Client: What is the target, and where does the binder sit on it?

Consultant: It is a phage gp6-like head-tail connector protein from Eubacteriales. The site is mostly helical, with hydrophobic side chains among many charged ones and a few loop residues.

Client: The target sequence is: MPSLEEIKDYLMIDFEDEATDRTLERLKRTADVYLKGMIGEDYPADDERAKQVALLVIEDLYDNRGMNDRTSTNRRKMIEDFVLQLKLELRRKKDDSSNNDSEA

The starting design, a 90-residue minibinder, is: SNAEEAVEKIVKEFKKTSDAPDSEIEKVKKTPLKQFEYLDGYMEEKEERILKKAKKKDRKKKLKKLRKTYRKYFNAILEDMKEDLEDLKN

Modelled complex:
């Protein structure tokens, strides 16, 4: 998962605000639950590709948290595509590990 | 476009070490080209928010950060394409 500082840098939040920090930590946890559901409980949360997708998800949640909903179809399509690629990469990893075990 | 040029460059390098049929390579190319359309639209949305919302003194720095973000996603799409091409090798 991206750090609070990485999230704030990505969202271009220049101010210090404790309520905002608590909100971003909550959205970070929500994004983790979402990605576990979409990719798998063992998704590589600390890999850069997973962190890139998490930032898009957190941004989507942040933009949609109030009455000023800023829906982005492009962002949601990017999330869909990167989630599918991470699922595929995770399956390739498991298949490679099983094949190597069989060879031994 | 830059996206099309990057895709063709990757295909050219891939063909040096693979006999995969052109029809299969063309199927692989469709995904990143569509993903670049989404990326370009997303970046236009973020650029417009910066120009509208940011103070003049901050715009240059924020646009520079956005360009770095663009490069990260652009490169991620190309890396995904390379992996999809490698799957054609068996």
């Amino acid at each position: 998962m991206p750090s609070l500082e990485e999230i704030k840098d990505y969202l271009m939040i220049d101010f210090e605000d404790e309520a905002t920090d608590r909100t971003l930590e909550r959205l970070k946890r929500t994004a983790d639950v979402y990605l576990k559901g979409m990719i798998g409980e063992d998704y590589p949360a600390d890999d850069e590709r997973a962190k890139q997708v998490a930032l898009l998800v957190i941004e989507d949640l942040y933009d949609n948290r109030g009455m000023n909903d800023r829906t982005s179809t492009n962002r949601r399509k990017m999330i869909e595509d990167f989630v599918l690629q991470l699922k595929l990469e995770l399956r390739r990893k498991k298949d490679d590990s099983s094949n190597n075990d069989s060879e031994a | 476009s830059n996206a099309e040029e990057a895709v063709e460059k990757i295909v050219k390098e891939f063909k040096k070490t693979s006999d995969a049929p052109d029809s299969e390579i063309e199927k692989v190319k469709k995904t990143p080209l569509k993903q670049f359309e989404y990326l370009d639209g997303y970046m236009e949305e973020k650029e417009e928010r910066i120009l509208k919302k940011a103070k003049k003194k901050d715009r240059k720095k924020k646009l520079k950060k956005l360009r770095k973000t663009y490069r990260k996603y652009f490169n991620a799409i190309l890396e995904d394409m390379k992996e999809d091409l490698e799957d054609l090798k068996n």

Consultant: It meets the target through its second and third helices. All structures and outcomes here are computational estimates, and none has been measured. Each mutant is compared with the baseline, the best design so far.

Client: In what direction, if any, would Y38H move binding?

Consultant: Downward, by prediction. Binder Tyr38, in helix 2, rests against target Lys77. Histidine keeps that contact and adds a hydrogen bond to target Asp81, but binder Ala76 loses touch with target Arg49. The new bond may not make up for the smaller ring.

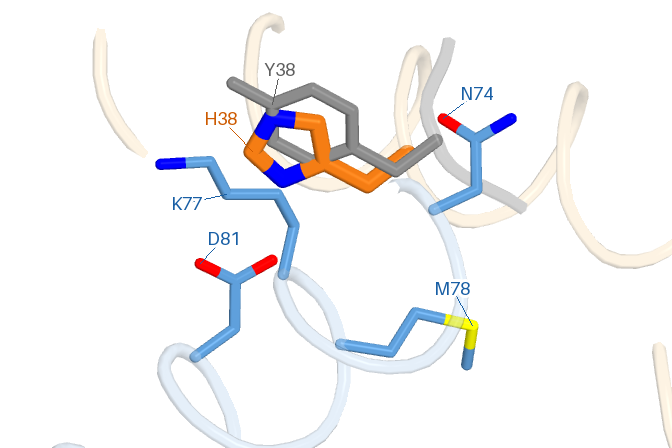
Y38H beside target Asn74, Lys77, Met78 and Asp81, with the old side chain gray, the new one orange and target residues blue. Each close-up shows one of several predicted models, with close polar atoms joined by dashes; the text follows the consensus of the predictions, so the two can differ.

Client: Does K62R make this a better binder?

Consultant: No, it is predicted to be about the same. Binder Lys62, in helix 3, lies against target Met12. Arginine does too, adding a hydrogen bond to that residue's backbone and a salt bridge to target Asp14. These extra loop contacts bring no evident benefit, so lysine stays.

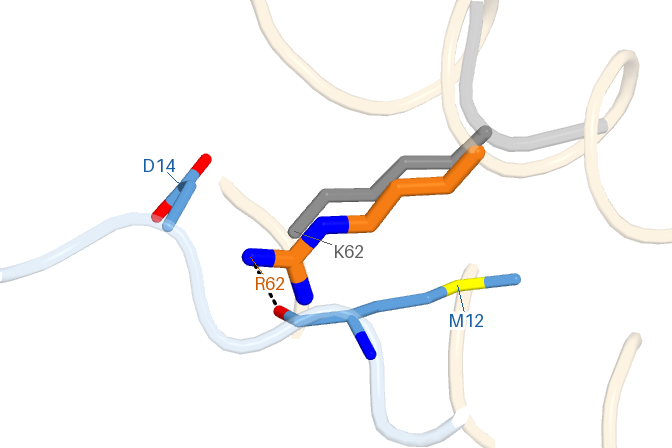
K62R with target Met12 and Asp14.

Client: Tell me whether L39I improves affinity.

Consultant: No, predicted affinity drops sharply. Binder Leu39, in helix 2, sits against target Met78, and with isoleucine the binder cannot be placed reliably. Branching closer to the backbone probably spoils the fit, although the size is unchanged.

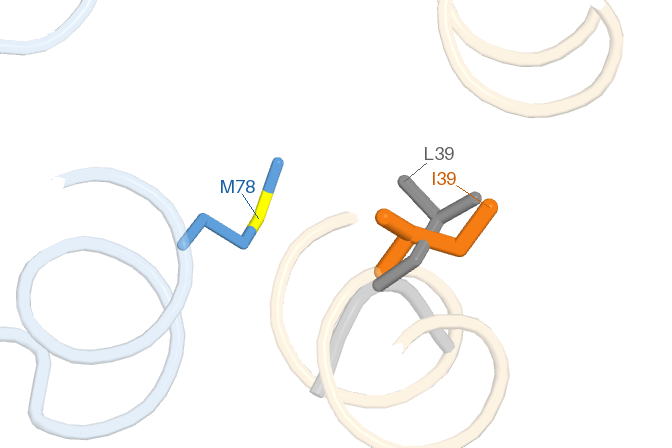
L39I next to target Met78.

Client: Rate A76K as positive, negative or null for affinity.

Consultant: Negative, the predictions say. Binder Ala76, in helix 3, touches target Arg49. Lysine keeps that contact and also reaches target Phe82, while binder Glu83 gains a salt bridge to target Arg49. Placing a positive charge beside an arginine may cost more than the added contacts return.

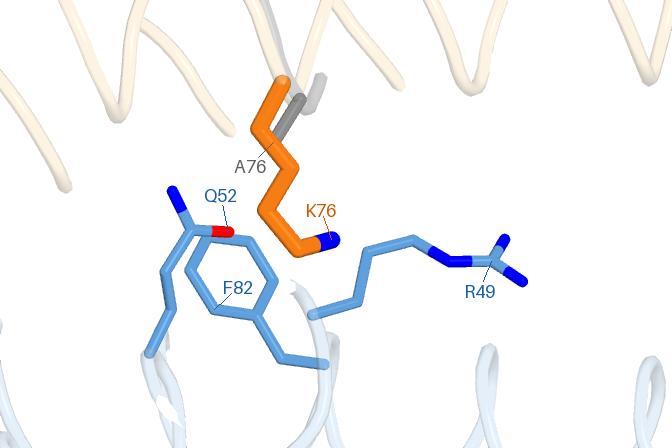
A76K among target Arg49, Gln52 and Phe82.

Client: Is Y73V expected to enhance or reduce affinity?

Consultant: It is expected to reduce it greatly. Binder Tyr73, in helix 3, hydrogen-bonds to target Tyr10 and nestles among Tyr10, Gln52, Leu56, Met78 and Phe82. The mutant has no dependable bound structure. Valine is presumably too short to fill that space, and it has no hydroxyl.

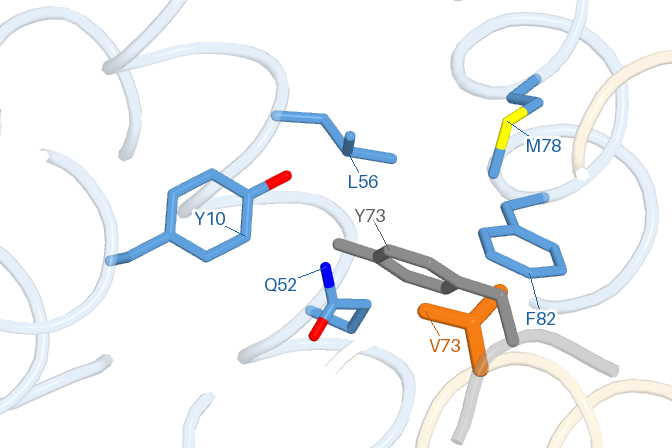
Y73V with target Tyr10, Gln52, Leu56, Met78 and Phe82.

Client: Will the target be bound less tightly after E83I?

Consultant: No, about equally tightly, as modelled. Binder Glu83, in helix 3, forms a salt bridge with target Arg92 but sits near the target's similarly charged Glu89. Isoleucine sheds both interactions and leans on Glu89, while binder Asp84 also loses its bridge to Arg92. Gains and losses may cancel, and the baseline stands.

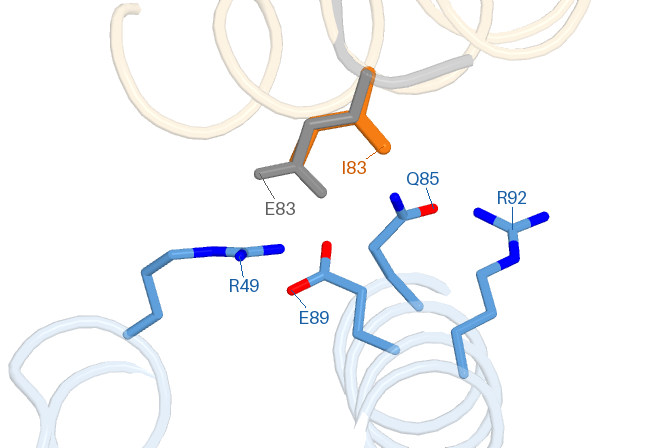
E83I near target Arg49, Gln85, Glu89 and Arg92.

Client: Which way, if any, would I50L move binding?

Consultant: Predicted binding stays put. Either side chain at this helix 2 position contacts target Met12, and other contacts merely reshuffle. The spot seems to tolerate both hydrophobic shapes, and isoleucine remains.

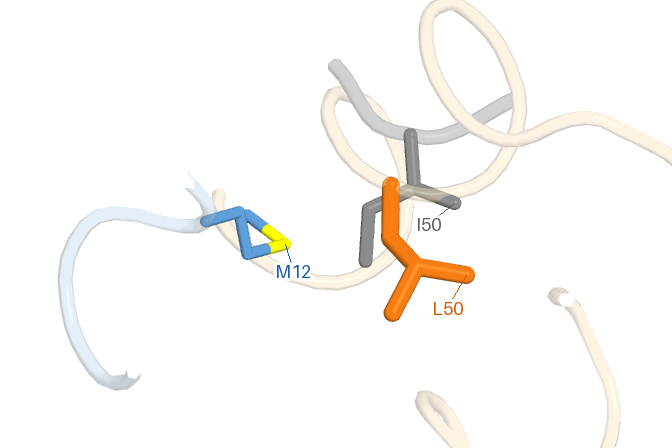
I50L beside target Met12.

Client: Does Y38L make a better binder?

Consultant: No, a far worse one in the predictions. Where binder Tyr38 lies along target Lys77, leucine yields no trustworthy complex. Since histidine does less harm, a flat aromatic ring may be what suits the lysine's hydrocarbon stem.

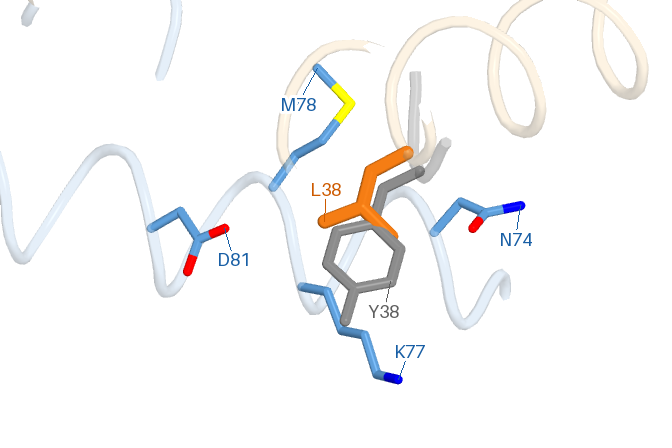
Y38L with target Asn74, Lys77, Met78 and Asp81.

Client: Does E83S improve affinity?

Consultant: Yes, predicted affinity improves, and this mutant becomes the baseline. Serine gives up the salt bridge and only grazes target Arg92, but neither it nor binder Asp80 now puts a negative charge close to target Glu89. Isoleucine also removes the charge at 83 without benefit, so serine's small, polar character probably matters too, perhaps by letting binder Asp84 keep its bridge to Arg92.

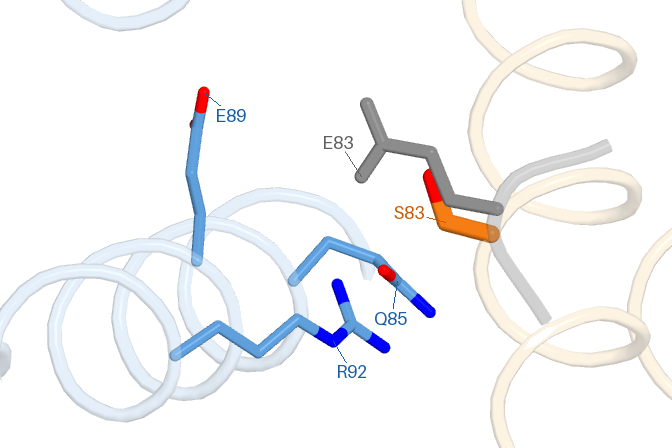
E83S near target Gln85, Glu89 and Arg92.

Client: On this baseline, rate Y38H as positive, negative or null.

Consultant: Negative again, as computed. Histidine retains tyrosine's contact with target Lys77 and bonds to Asp81, and binder Gln35 gains a hydrogen bond to target Gln85. Binder Ala76 again parts from target Arg49. Added hydrogen bonds do not guarantee a better design.

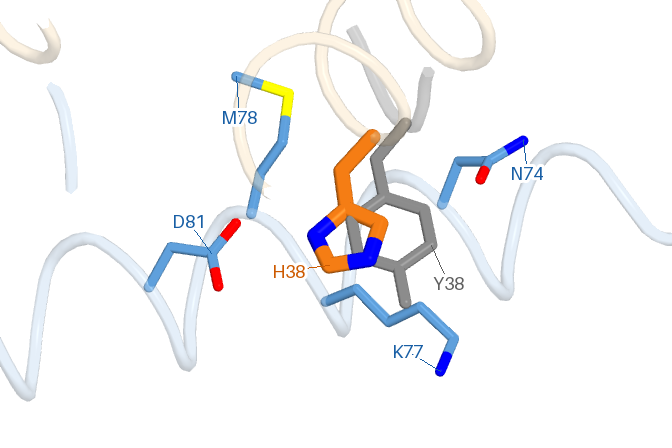
Y38H alongside target Asn74, Lys77, Met78 and Asp81.

Client: Is Y42F expected to be affinity-enhancing or affinity-reducing?

Consultant: Expected to be strongly reducing. Binder Tyr42, in helix 2, hydrogen-bonds to target Tyr10 and Glu59 while pressing against Leu56, Glu59, Arg75 and Met78. Phenylalanine lacks only the hydroxyl, yet no convincing binding arrangement emerges, which suggests those bonds anchor the ring.

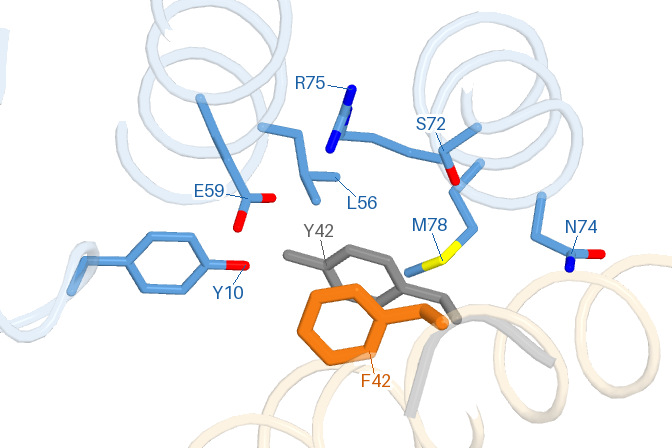
Y42F laid onto the earlier design's pose, with target Tyr10, Leu56, Glu59, Arg75 and Met78.

Client: Will the target be bound less tightly after E45D?

Consultant: Yes, much less tightly, by prediction. Binder Glu45, in helix 2, hydrogen-bonds to target Ser72 and Asn74. Aspartate instead forms a salt bridge with target Arg70 and bonds to Thr71. The charge is unchanged, so its shorter reach is a likely problem.

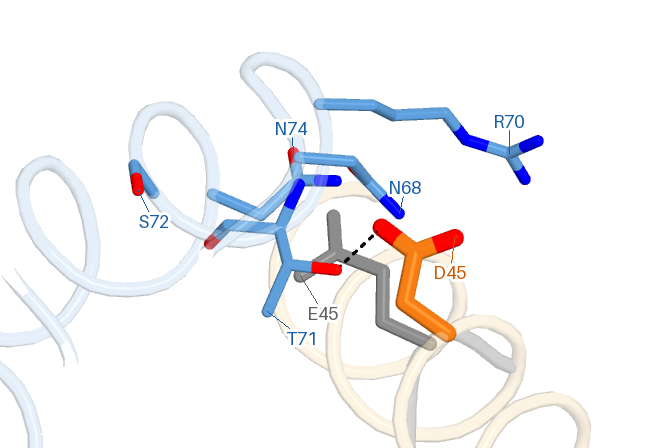
E45D among target Asn68, Arg70, Thr71, Ser72 and Asn74.

Client: In what direction, if any, would K46M move binding?

Consultant: Steeply downward, as modelled. Binder Lys46, in helix 2, forms a salt bridge with target Glu59. With methionine the binder settles in a different position, where the new side chain only skims target Lys36, Gly37 and Glu41. Methionine is similar in length but uncharged, so the charge pair probably helps hold the helix in place.

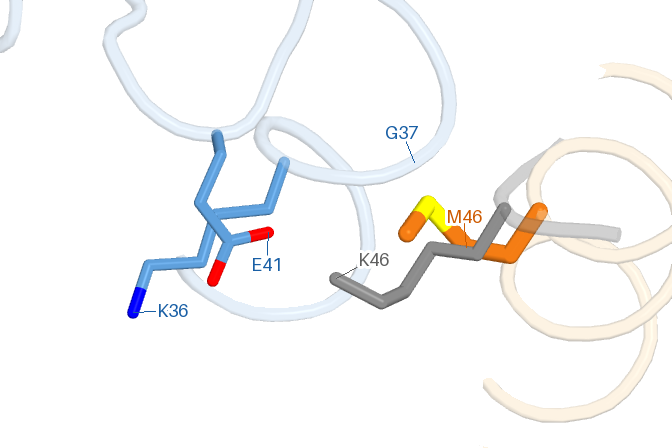
K46M with the old binder laid onto the new pose, near target Lys36, Gly37 and Glu41.

Client: Does K46P make this a better binder?

Consultant: No, it is predicted to be far worse. The bridge to target Glu59 is lost again and the binder shifts, leaving proline against target Gly37. Proline may also distort the helix, but the methionine result suggests that losing the charge is damaging enough.

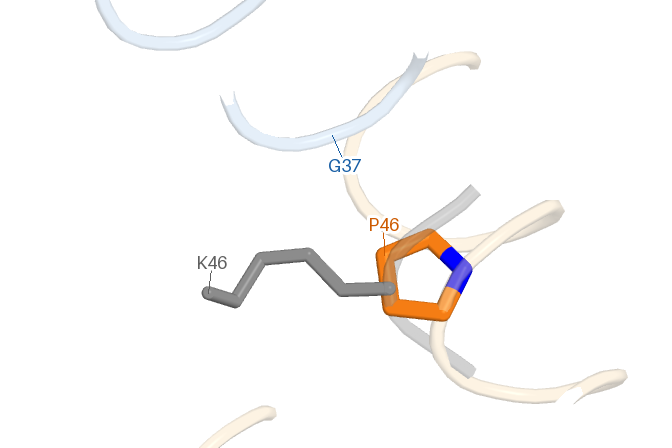
K46P with the old binder laid onto the new pose, beside target Gly37.

Client: Tell me whether E45K improves affinity.

Consultant: No, computed affinity drops. Lysine loses glutamate's bonds to target Ser72 and Asn74 and just brushes Thr71. Losing those bonds plausibly hurts both mutants at this position, though the contacts do not explain why reversing the charge costs less than shortening the chain.

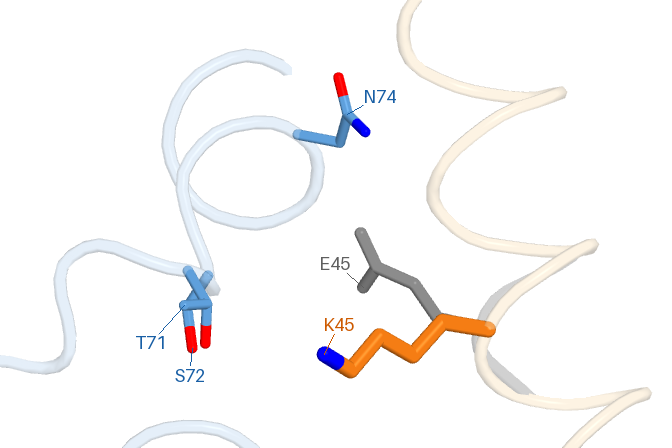
E45K with target Thr71, Ser72 and Asn74.

Client: Rate Y42D as positive, negative or null for affinity.

Consultant: Strongly negative, according to the predictions. No credible complex is found. Aspartate lacks the ring that lies against target Leu56 and Met78, and it would bring a negative charge toward target Glu59. Taken with the phenylalanine mutant, this suggests the position needs a hydroxyl held out at tyrosine's reach.

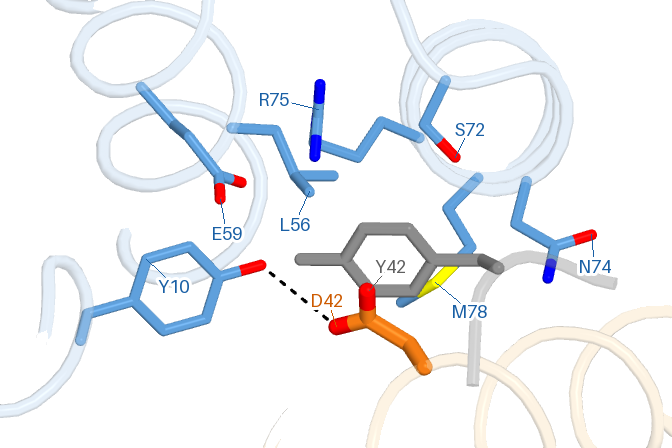
Y42D among target Tyr10, Leu56, Glu59, Arg75 and Met78.

Client: Is D80N expected to enhance or reduce affinity?

Consultant: It is expected to enhance it, and the mutation joins E83S in the baseline. Binder Asp80, in helix 3, forms a salt bridge with target Arg49 and touches target Gln85. Asparagine turns the bridge into a hydrogen bond and keeps the Gln85 contact. Nearby, binder Ser83 gains a hydrogen bond to target Glu89, binder Lys72 gains a backbone hydrogen bond to target Gln52, and binder Asp87 settles against target Arg92. A neutral amide may let this acidic stretch of helix sit more snugly.

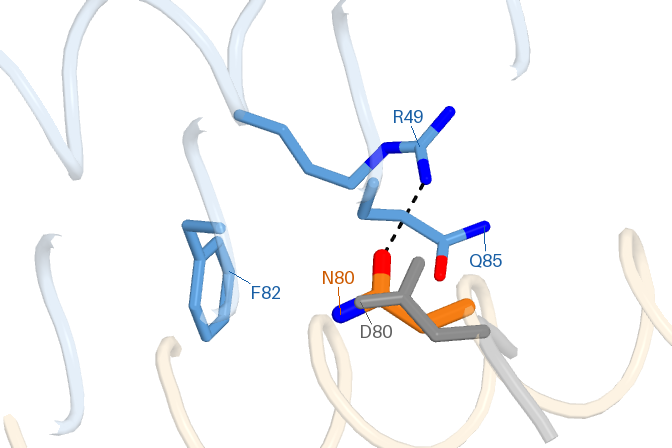
D80N with target Arg49, Phe82 and Gln85.

Client: Which design is best overall?

Consultant: The one carrying E83S and D80N, which is predicted to bind far better than the start, with a confidently modelled interface. Its sequence is: SNAEEAVEKIVKEFKKTSDAPDSEIEKVKKTPLKQFEYLDGYMEEKEERILKKAKKKDRKKKLKKLRKTYRKYFNAILENMKSDLEDLKN

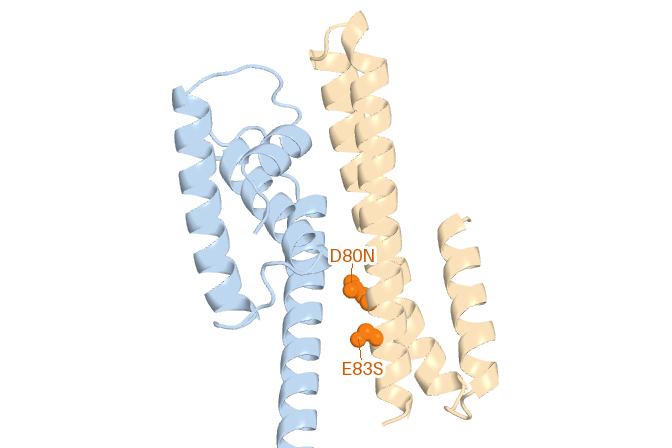
The whole final complex, with the target pale blue, the binder pale orange and the side chains changed by E83S and D80N as orange spheres.

Client: What does this target want from a binder?

Consultant: The predictions favor two tyrosines, binder Tyr42 and Tyr73, each bonded to target Tyr10 and fitted against target Leu56 and Met78. Along helix 2 they also favor an aromatic ring at 38, preferably tyrosine, and leucine at 39. Position 45 suits a glutamate that reaches target Ser72 and Asn74, and 46 a lysine paired with target Glu59. On helix 3 they prefer neutral, polar side chains at 80 and 83, namely asparagine and serine, even at the price of salt bridges. Binder positions 50 and 62 tolerate the conservative swaps tried.

They argue against shrinking the tyrosines, removing the hydroxyl at 42, branching near the backbone at 39, shortening or reversing the acid at 45, losing the charge at 46, or putting lysine at 76 beside target Arg49.